# Fitting a nanobody to a Leucobacter helix-turn-helix protein

The binder covers one face of a helix, the turn that follows it and a neighbouring loop on a helix-turn-helix protein from Leucobacter. This surface mixes nonpolar side chains, charged ones and exposed backbone.

Target sequence: MVPRLHSPAAKTIGLRIREARQALGISMEDLSHLSELSLTSVGKIERGTQSPSAETLVRIASVLEIDPGSLISGLTSRDFGQRSRQYTAREFLREQRAREGAGEDGAAENGTPYRAEPDAS

Starting nanobody: QLQLVESGGGLVQAGGSLRLSCTASGSTNAMGWFRQGPGKEREFVAVIRWSSGSTYYVDSVKGRFTISRDNAKNTLYLQMNSLKSEDTAVYYCAALVSEGGFLKMYWGKGTRVTVSS

A model of the two together, with the target as the first chain:
């Protein structure tokens, strides 16, 4: 049975961690010891079958001496799963106002995209 | 903005040899090689720590590949001997550089190595 990715984001984060660790010339066992994470967790994180918590991500970045932000740089909510397009809070609030005013001025909010069919499905 | 320029890739028969080079535009803390074969994820090959000269290799290349450096020229080398078809890939130079209290990873554009049977 092949372990399933947690998400495309988890795969990207894991690849970035693995490549940085390897460029330092340390093993997964070394990273496990230095970050105080189990070898199983380090392995899952690097393969993208487990998404690290923010604390775990910062701990790993600290061991590797890299900016923890670089591990997530450029990721968006689309990278966390195969799902429908996710609404922003602003889009939600505009949709909410449009429903309240549906008989009056719903068209005024029409510059905002509706949630579309999932790109991933 | 560190720049890394690879060279030395090409077509070679199985059992043959190639030498890759990568020149960095400035000082680095470590440099290494990664490779990406057709349809595969990028994978680690070898790294050298710049000041100490300490090296580390992936098991599949040990005894066949040698990573080395020329400090004066800011140049990294990979001597690849006893090449196999499995070594066919784009080879990427990578570097770690201390910037603003962190190590930052830089990548070259890659050089293609094709090993024919």
């Amino acid at each position: 049975m092949v372990p399933r990715l947690h998400s495309p984001a988890a795969k990207t984060i894991g690849l970035r961690i693995r490549e940085a660790r390897q460029a330092l010339g340390i093993s997964m066992e070394d990273l496990s010891h230095l970050s105080e994470l189990s070898l199983t967790s380090v392995g899952k994180i690097e393969r993208g079958t487990q998404s690290p918590s923010a604390e775990t991500l910062v701990r790993i970045a600290s061991v590797l001496e890299i900016d923890p932000g670089s591990l997530i740089s450029g990721l968006t909510s689309r990278d966390f799963g195969q799902r429908s397009r996710q609404y922003t809070a602003r889009e939600f609030l505009r949709e909410q106002r449009a429903r309240e005013g549906a008989g009056e001025d719903g068209a005024a909010e029409n510059g905002t995209p509706y949630r579309a069919e999932p790109d991933a499905s | 903005q560190l720049q890394l320029v690879e060279s030395g890739g090409g077509l070679v028969q199985a059992g043959g040899s190639l030498r890759l080079s990568c020149t960095a535009s400035g000082s680095t803390n470590a440099m290494g090689w990664f490779r990406q074969g057709p349809g595969k994820e990028r994978e680690f090959v070898a790294v050298i720590r710049w000041s100490s000269g300490s090296t580390y290799y992936v098991d599949s290349v040990k005894g066949r590949f040698t990573i080395s450096r020329d400090n004066a020229k800011n140049t990294l080398y990979l001597q690849m001997n006893s090449l196999k078809s499995e070594d066919t890939a784009v080879y990427y130079c990578a570097a770690l550089v201390s910037e603003g209290g962190f190590l930052k990873m830089y990548w070259g554009k890659g050089t293609r190595v094709t090993v024919s049977s």

Every structure and outcome here is a computed prediction, with no binding measurement behind it. Residues are numbered sequentially along each chain, not by an antibody scheme. Each trial edits the current lead, the best binder so far.

## 1. L96M

Problem: Binder L96 rests against target A23 and L24. Is L96M a help, a hindrance or neither for binding?

Solution: A help, by prediction, and it becomes the current lead. M96 keeps both contacts, and binder L103 now reaches target L24. The flexible, unbranched methionine may let these nonpolar groups settle together.

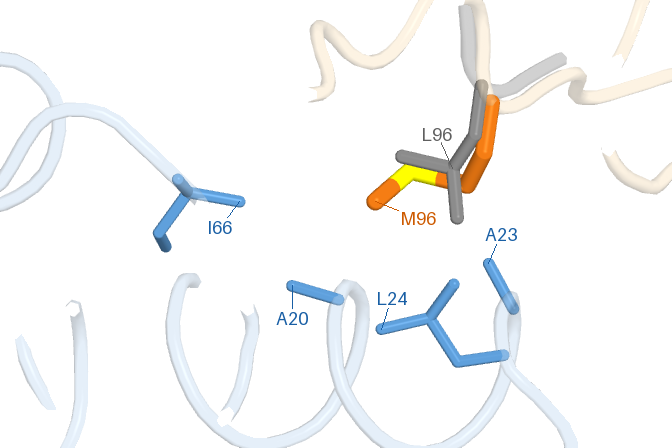
L96M, with the old side chain gray, the new one orange, and target A20, A23, L24 and I66 blue. The close-ups each come from a single predicted structure, whose polar contacts are dashed; the text goes by what most predictions agree on, which may be fewer bonds.

## 2. M105V

Problem: Binder M105 lies against target E19 and A23. M105V: keep or toss?

Solution: Toss; predicted binding worsens greatly. V105 touches target A20 instead, while binder Y56 loses target G25 and binder L103 loses target L24. Short, branched valine probably seats the binder differently on the helix.

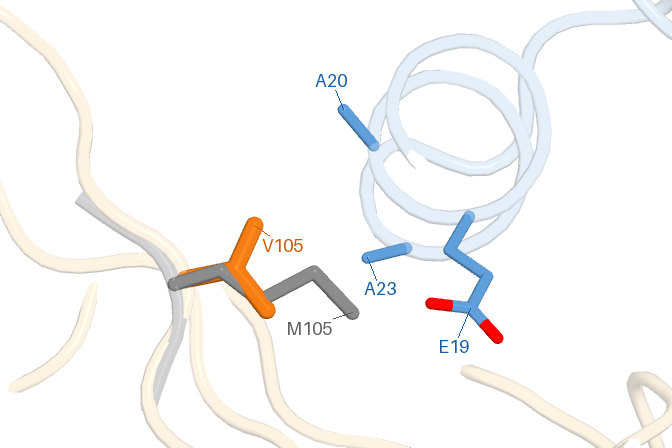
M105V beside target E19, A20 and A23.

## 3. F102L and M105H

Problem: Binder F102 covers target I66, D67 and P68, and binder M105 meets target E19 and A23. What's the verdict on F102L with M105H?

Solution: Unfavourable, with much weaker predicted binding. The binder cannot be placed reliably, so no contacts explain the loss, and neither edit can be singled out.

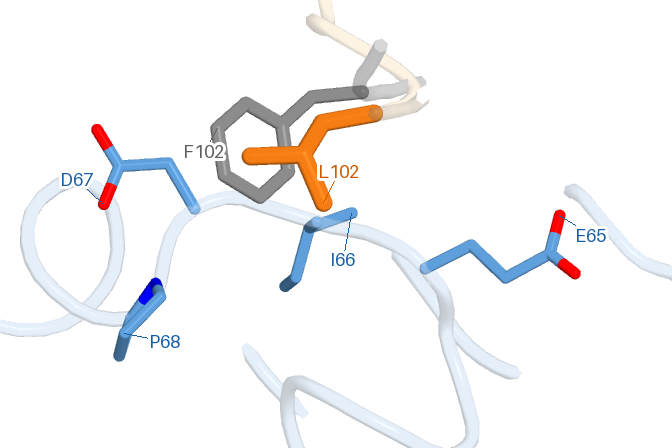
F102L near target E65, I66, D67 and P68.

## 4. F102P

Problem: Does F102P, replacing the binder's ring on target I66, D67 and P68, help or hinder?

Solution: It is a large predicted hindrance. The binder shifts, bringing P102 to target S73 and binder F44 to target A23, L24 and G25. Binder F34 leaves target E19 and Q22, and binder E41 loses its salt bridge to target K11. Losing the ring and constraining the backbone may both contribute.

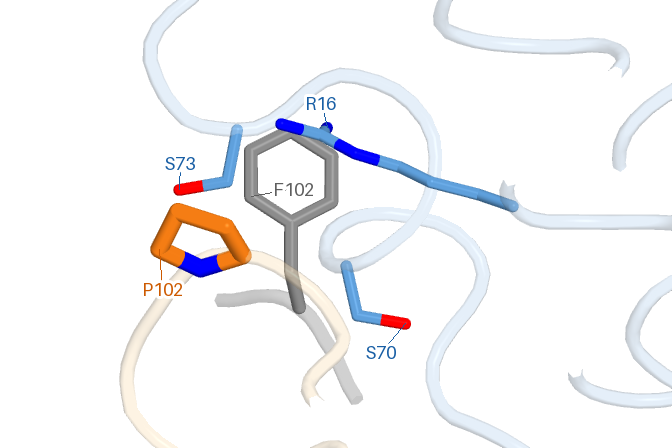
F102P with target R16, S70 and S73, the old binder laid onto the new pose.

## 5. V47I

Problem: Binder V47 sits on target A23. Is V47I one to keep or toss?

Solution: Toss; modelled binding worsens. I47 retains target A23 and adds target G25. The added contact brings no benefit, perhaps because there is little room at the helix end.

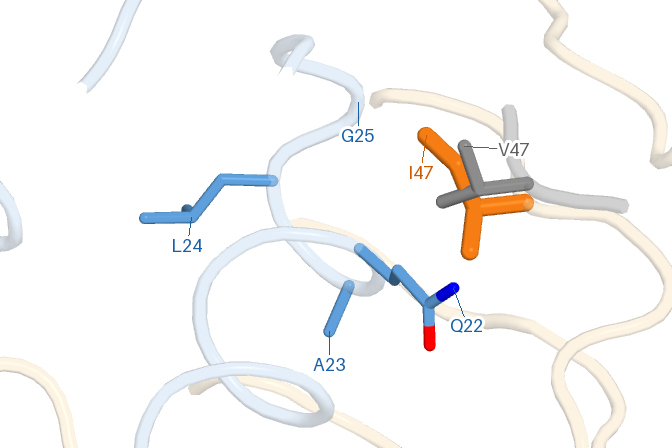
V47I beside target Q22, A23, L24 and G25.

## 6. L103I

Problem: Binder L103 touches target L24 and E65, and its backbone hydrogen-bonds to that of E65. What's the verdict on L103I?

Solution: Unfavourable: predicted binding falls sharply. I103 keeps both interactions with target E65 but loses target L24. Binder E41 gains a salt bridge to target R18, and binder M105 reaches target A20, without making up the loss. Branching nearer the backbone probably fits this spot poorly.

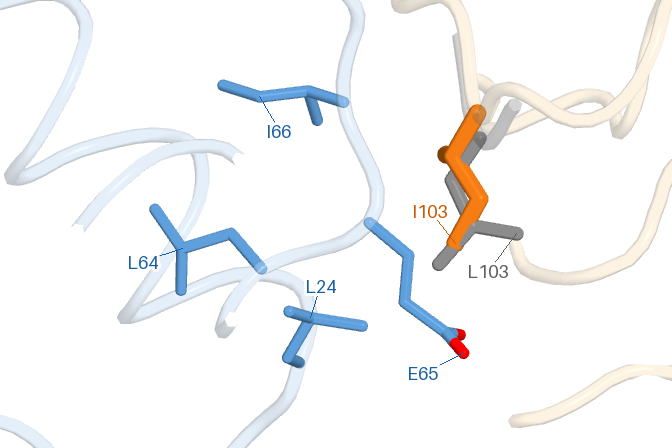
L103I among target L24, L64, E65 and I66.

## 7. M105Y

Problem: M105Y puts a ring where the binder's methionine meets target E19 and A23. A help, a hindrance or neither?

Solution: A severe hindrance, the prediction says. No dependable bound arrangement emerges, so contacts offer no explanation. A rigid ring may not follow the helix surface as methionine does.

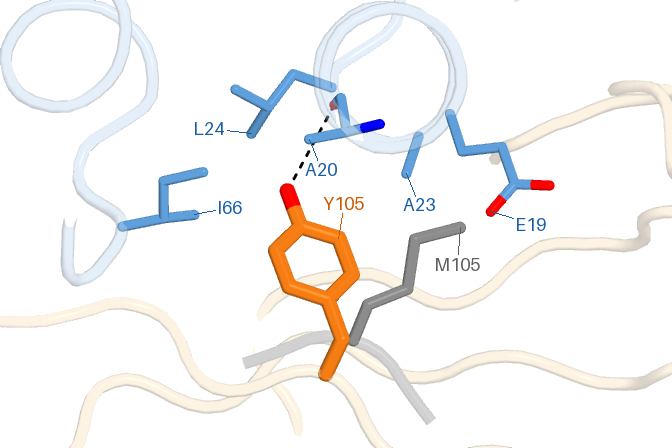
M105Y near target E19, A20, A23, L24 and I66.

## 8. R49S

Problem: Binder R49 hydrogen-bonds to the backbone of target L24. R49S: keep or toss?

Solution: Toss; expected binding is far weaker, and the binder's position becomes uncertain. Helix ends expose carbonyl oxygens that suit arginine, and serine is probably too short to reach this one.

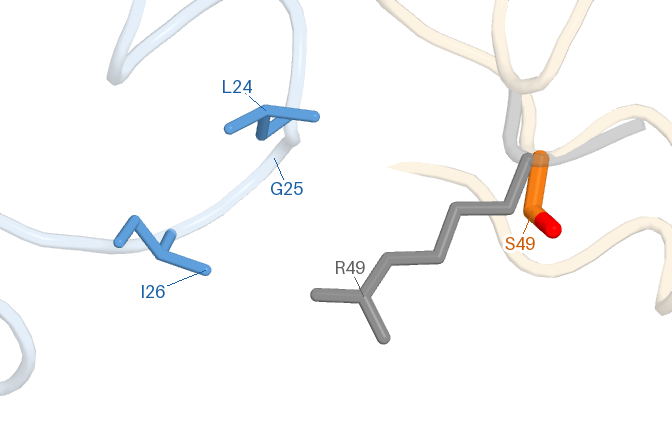
R49S laid onto the earlier design's pose, with target L24, G25 and I26.

## 9. L103G

Problem: What's the verdict on L103G, which removes the binder side chain lying against target L24 and E65?

Solution: Strongly unfavourable for predicted binding. G103 retains only the backbone hydrogen bond to target E65. Binder M96 trades target A23 for A20, which binder M105 also picks up. The backbone bond apparently needs leucine's packing alongside it.

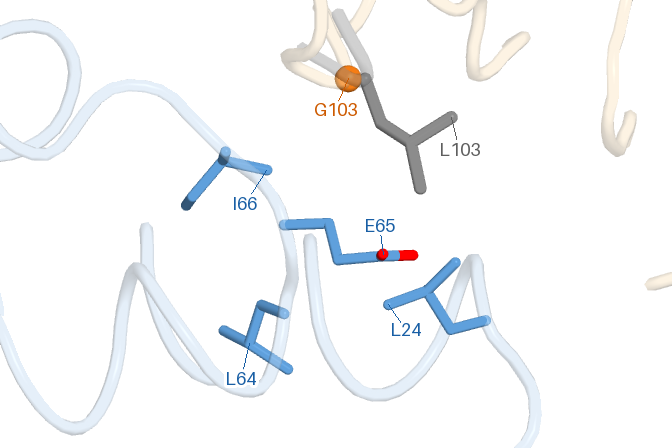
L103G among target L24, L64, E65 and I66.

## 10. M96L and F102L

Problem: Binder M96 contacts target A23 and L24, and binder F102 contacts target I66, D67 and P68. Do M96L and F102L together help or hinder?

Solution: They hinder predicted binding. L96 keeps its partners, L102 meets target E65, I66 and D67, and binder L103 loses target L24. Undoing trial 1 plausibly contributes, leaving the share of F102L unclear.

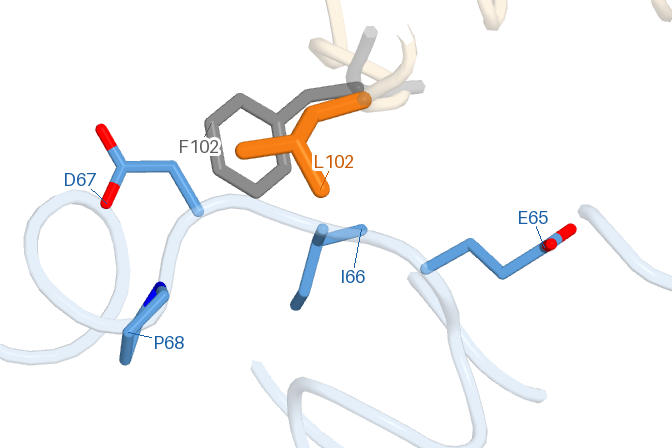
F102L beside target E65, I66, D67 and P68.

## 11. V47N and F102K

Problem: Binder V47 touches target A23, while binder F102 spans target I66 to P68. V47N with F102K: keep or toss?

Solution: Toss; computed binding worsens. N47 hydrogen-bonds to the backbone of target A23, but K102 only grazes target E65, I66 and D67, and binder Y56 leaves target G25. Lost packing may outweigh the new bond, though the two effects cannot be separated.

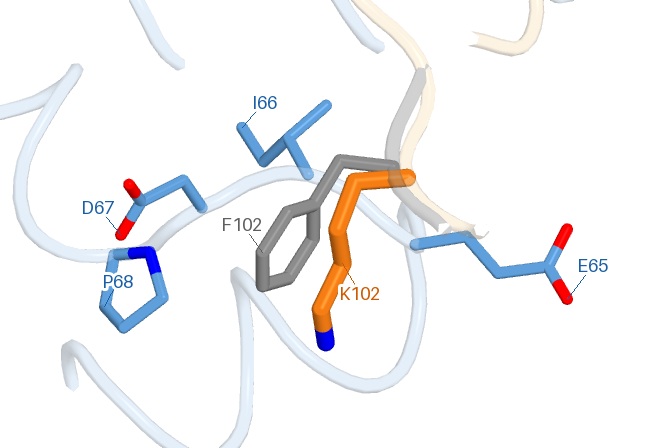
F102K beside target E65, I66, D67 and P68.

## 12. Y56K

Problem: Binder Y56 leans on target G25, in the turn after the helix. What's the verdict on Y56K?

Solution: Favourable: predicted binding improves, and K56 joins M96 in the current lead. Lysine still touches target G25 and adds a hydrogen bond to its backbone. A flexible, positively charged donor likely suits the exposed carbonyl.

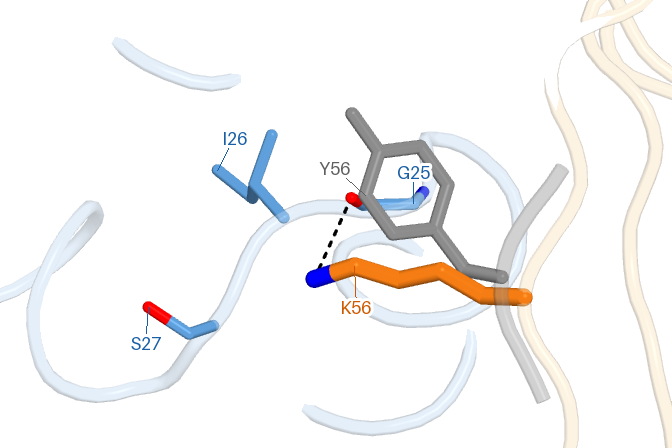
Y56K beside target G25, I26 and S27.

## 13. F102G

Problem: F102G strips away the binder side chain covering target I66, D67 and P68. A help, a hindrance or neither?

Solution: A major hindrance to modelled binding. G102 merely brushes target E65, while binder M105 gains target A20. Glycine leaves the target loop uncovered and may also loosen the binder's own loop.

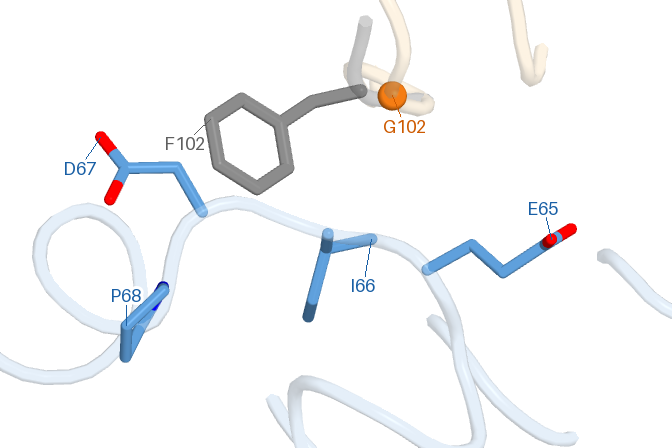
F102G near target E65, I66, D67 and P68.

## 14. R49Y

Problem: Binder R49 donates a hydrogen bond to the backbone of target L24. R49Y: keep or toss?

Solution: Toss; predicted binding drops steeply, with no trustworthy placement of the binder. Since serine also fares badly, the position seems to need arginine's reach and charge more than bulk or a hydroxyl.

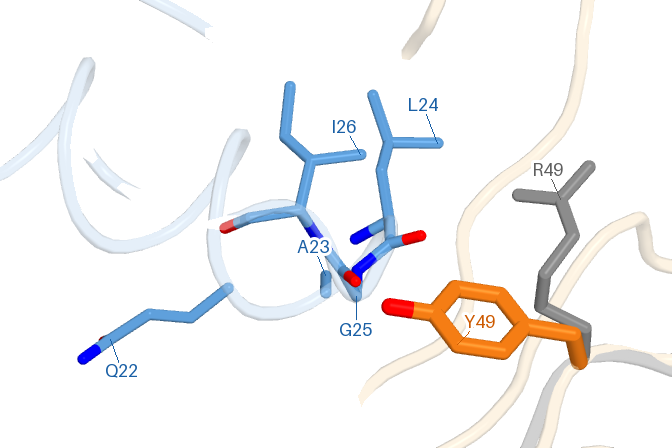
R49Y laid onto the earlier design's pose, with target Q22 through I26.

## 15. K56E and L103I

Problem: Binder K56 touches and hydrogen-bonds to target G25. Binder L103 meets target L24 and E65, with a backbone bond to the latter. What's the verdict on K56E with L103I?

Solution: Unfavourable, with far weaker expected binding. E56 hardly reaches target G25, I103 keeps target E65 but loses L24, and binder M105 gains target A20. Glutamate cannot donate lysine's hydrogen bond, but L103I is already costly alone, so the cost of K56E is uncertain.

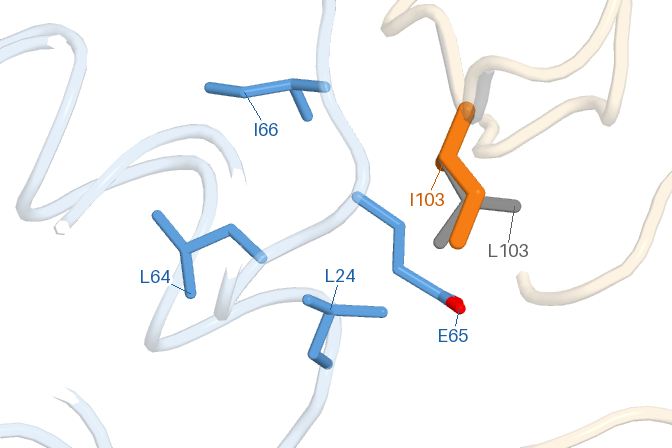
L103I among target L24, L64, E65 and I66.

## 16. V47Y

Problem: Does V47Y, enlarging the binder residue on target A23, help or hinder?

Solution: It greatly hinders predicted binding. Y47 moves onto target G25, binder K56 loses both its interactions there, and binder M105 gains target A20. The ring probably crowds lysine away from the turn.

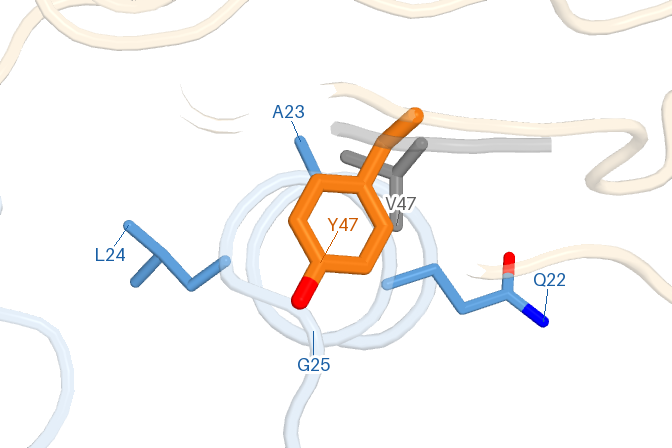
V47Y beside target Q22, A23, L24 and G25.

## 17. F102I

Problem: F102I offers another nonpolar side chain where the binder's ring meets target I66, D67 and P68. Keep or toss?

Solution: Toss; modelled binding worsens. I102 holds target I66 and D67 but not P68. Isoleucine seems to replace only part of the ring's broad, flat surface.

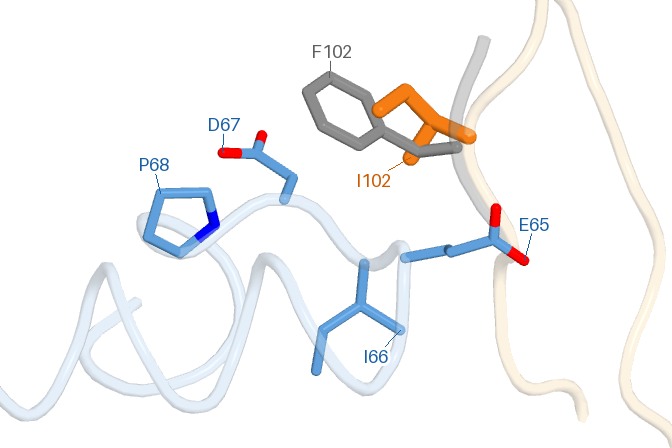
F102I beside target E65, I66, D67 and P68.

## 18. V47T and S51E

Problem: Binder V47 rests on target A23, and binder S51 has no lasting target contact. What's the verdict on V47T with S51E?

Solution: Favourable: predicted binding improves, and both edits enter the current lead. T47 keeps target A23 and hydrogen-bonds to its backbone. E51 finds no steady partner, and binder M105 loses target A23. Threonine's hydroxyl on a valine-sized frame is a plausible reason, but neither edit is tested alone.

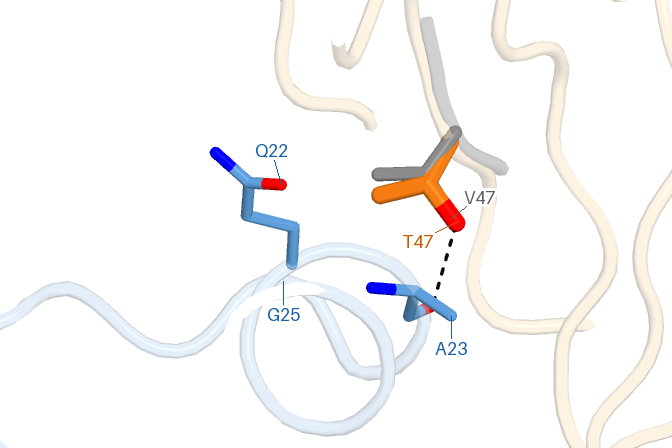
V47T beside target Q22, A23 and G25.

## What this target wants

The best design carries V47T, S51E, Y56K and L96M. It is predicted to bind far better than the start, with a confidently modelled interface.

Final sequence: QLQLVESGGGLVQAGGSLRLSCTASGSTNAMGWFRQGPGKEREFVATIRWESGSTKYVDSVKGRFTISRDNAKNTLYLQMNSLKSEDTAVYYCAAMVSEGGFLKMYWGKGTRVTVSS

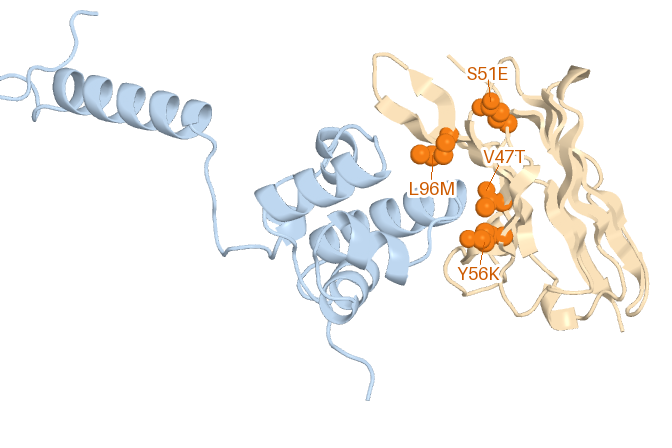
The final complex, target pale blue and binder pale orange, with side chains that differ from the start as orange spheres.

Along the target helix and loop, the predictions favour closely fitted nonpolar side chains. Binder positions 96 and 105 suit flexible methionines, 103 suits a leucine bridging target L24 and E65, and 102 suits a phenylalanine over target I66 and D67.

At the helix end, they favour hydrogen-bond donors facing the target backbone: binder R49 to target L24, binder K56 to target G25 and, in a design that also carries E51, a compact binder T47 to target A23.

Binder F34, F44 and W107 add aromatic packing around target E19 and Q22, while binder E41 and R42 form salt bridges with target K11 and E19, respectively. No trial tests these five positions.

The predictions disfavour extra bulk at binder position 47, loss of the arginine at 49 or the ring at 102, isoleucine or glycine at 103, and short branched or aromatic side chains at 105.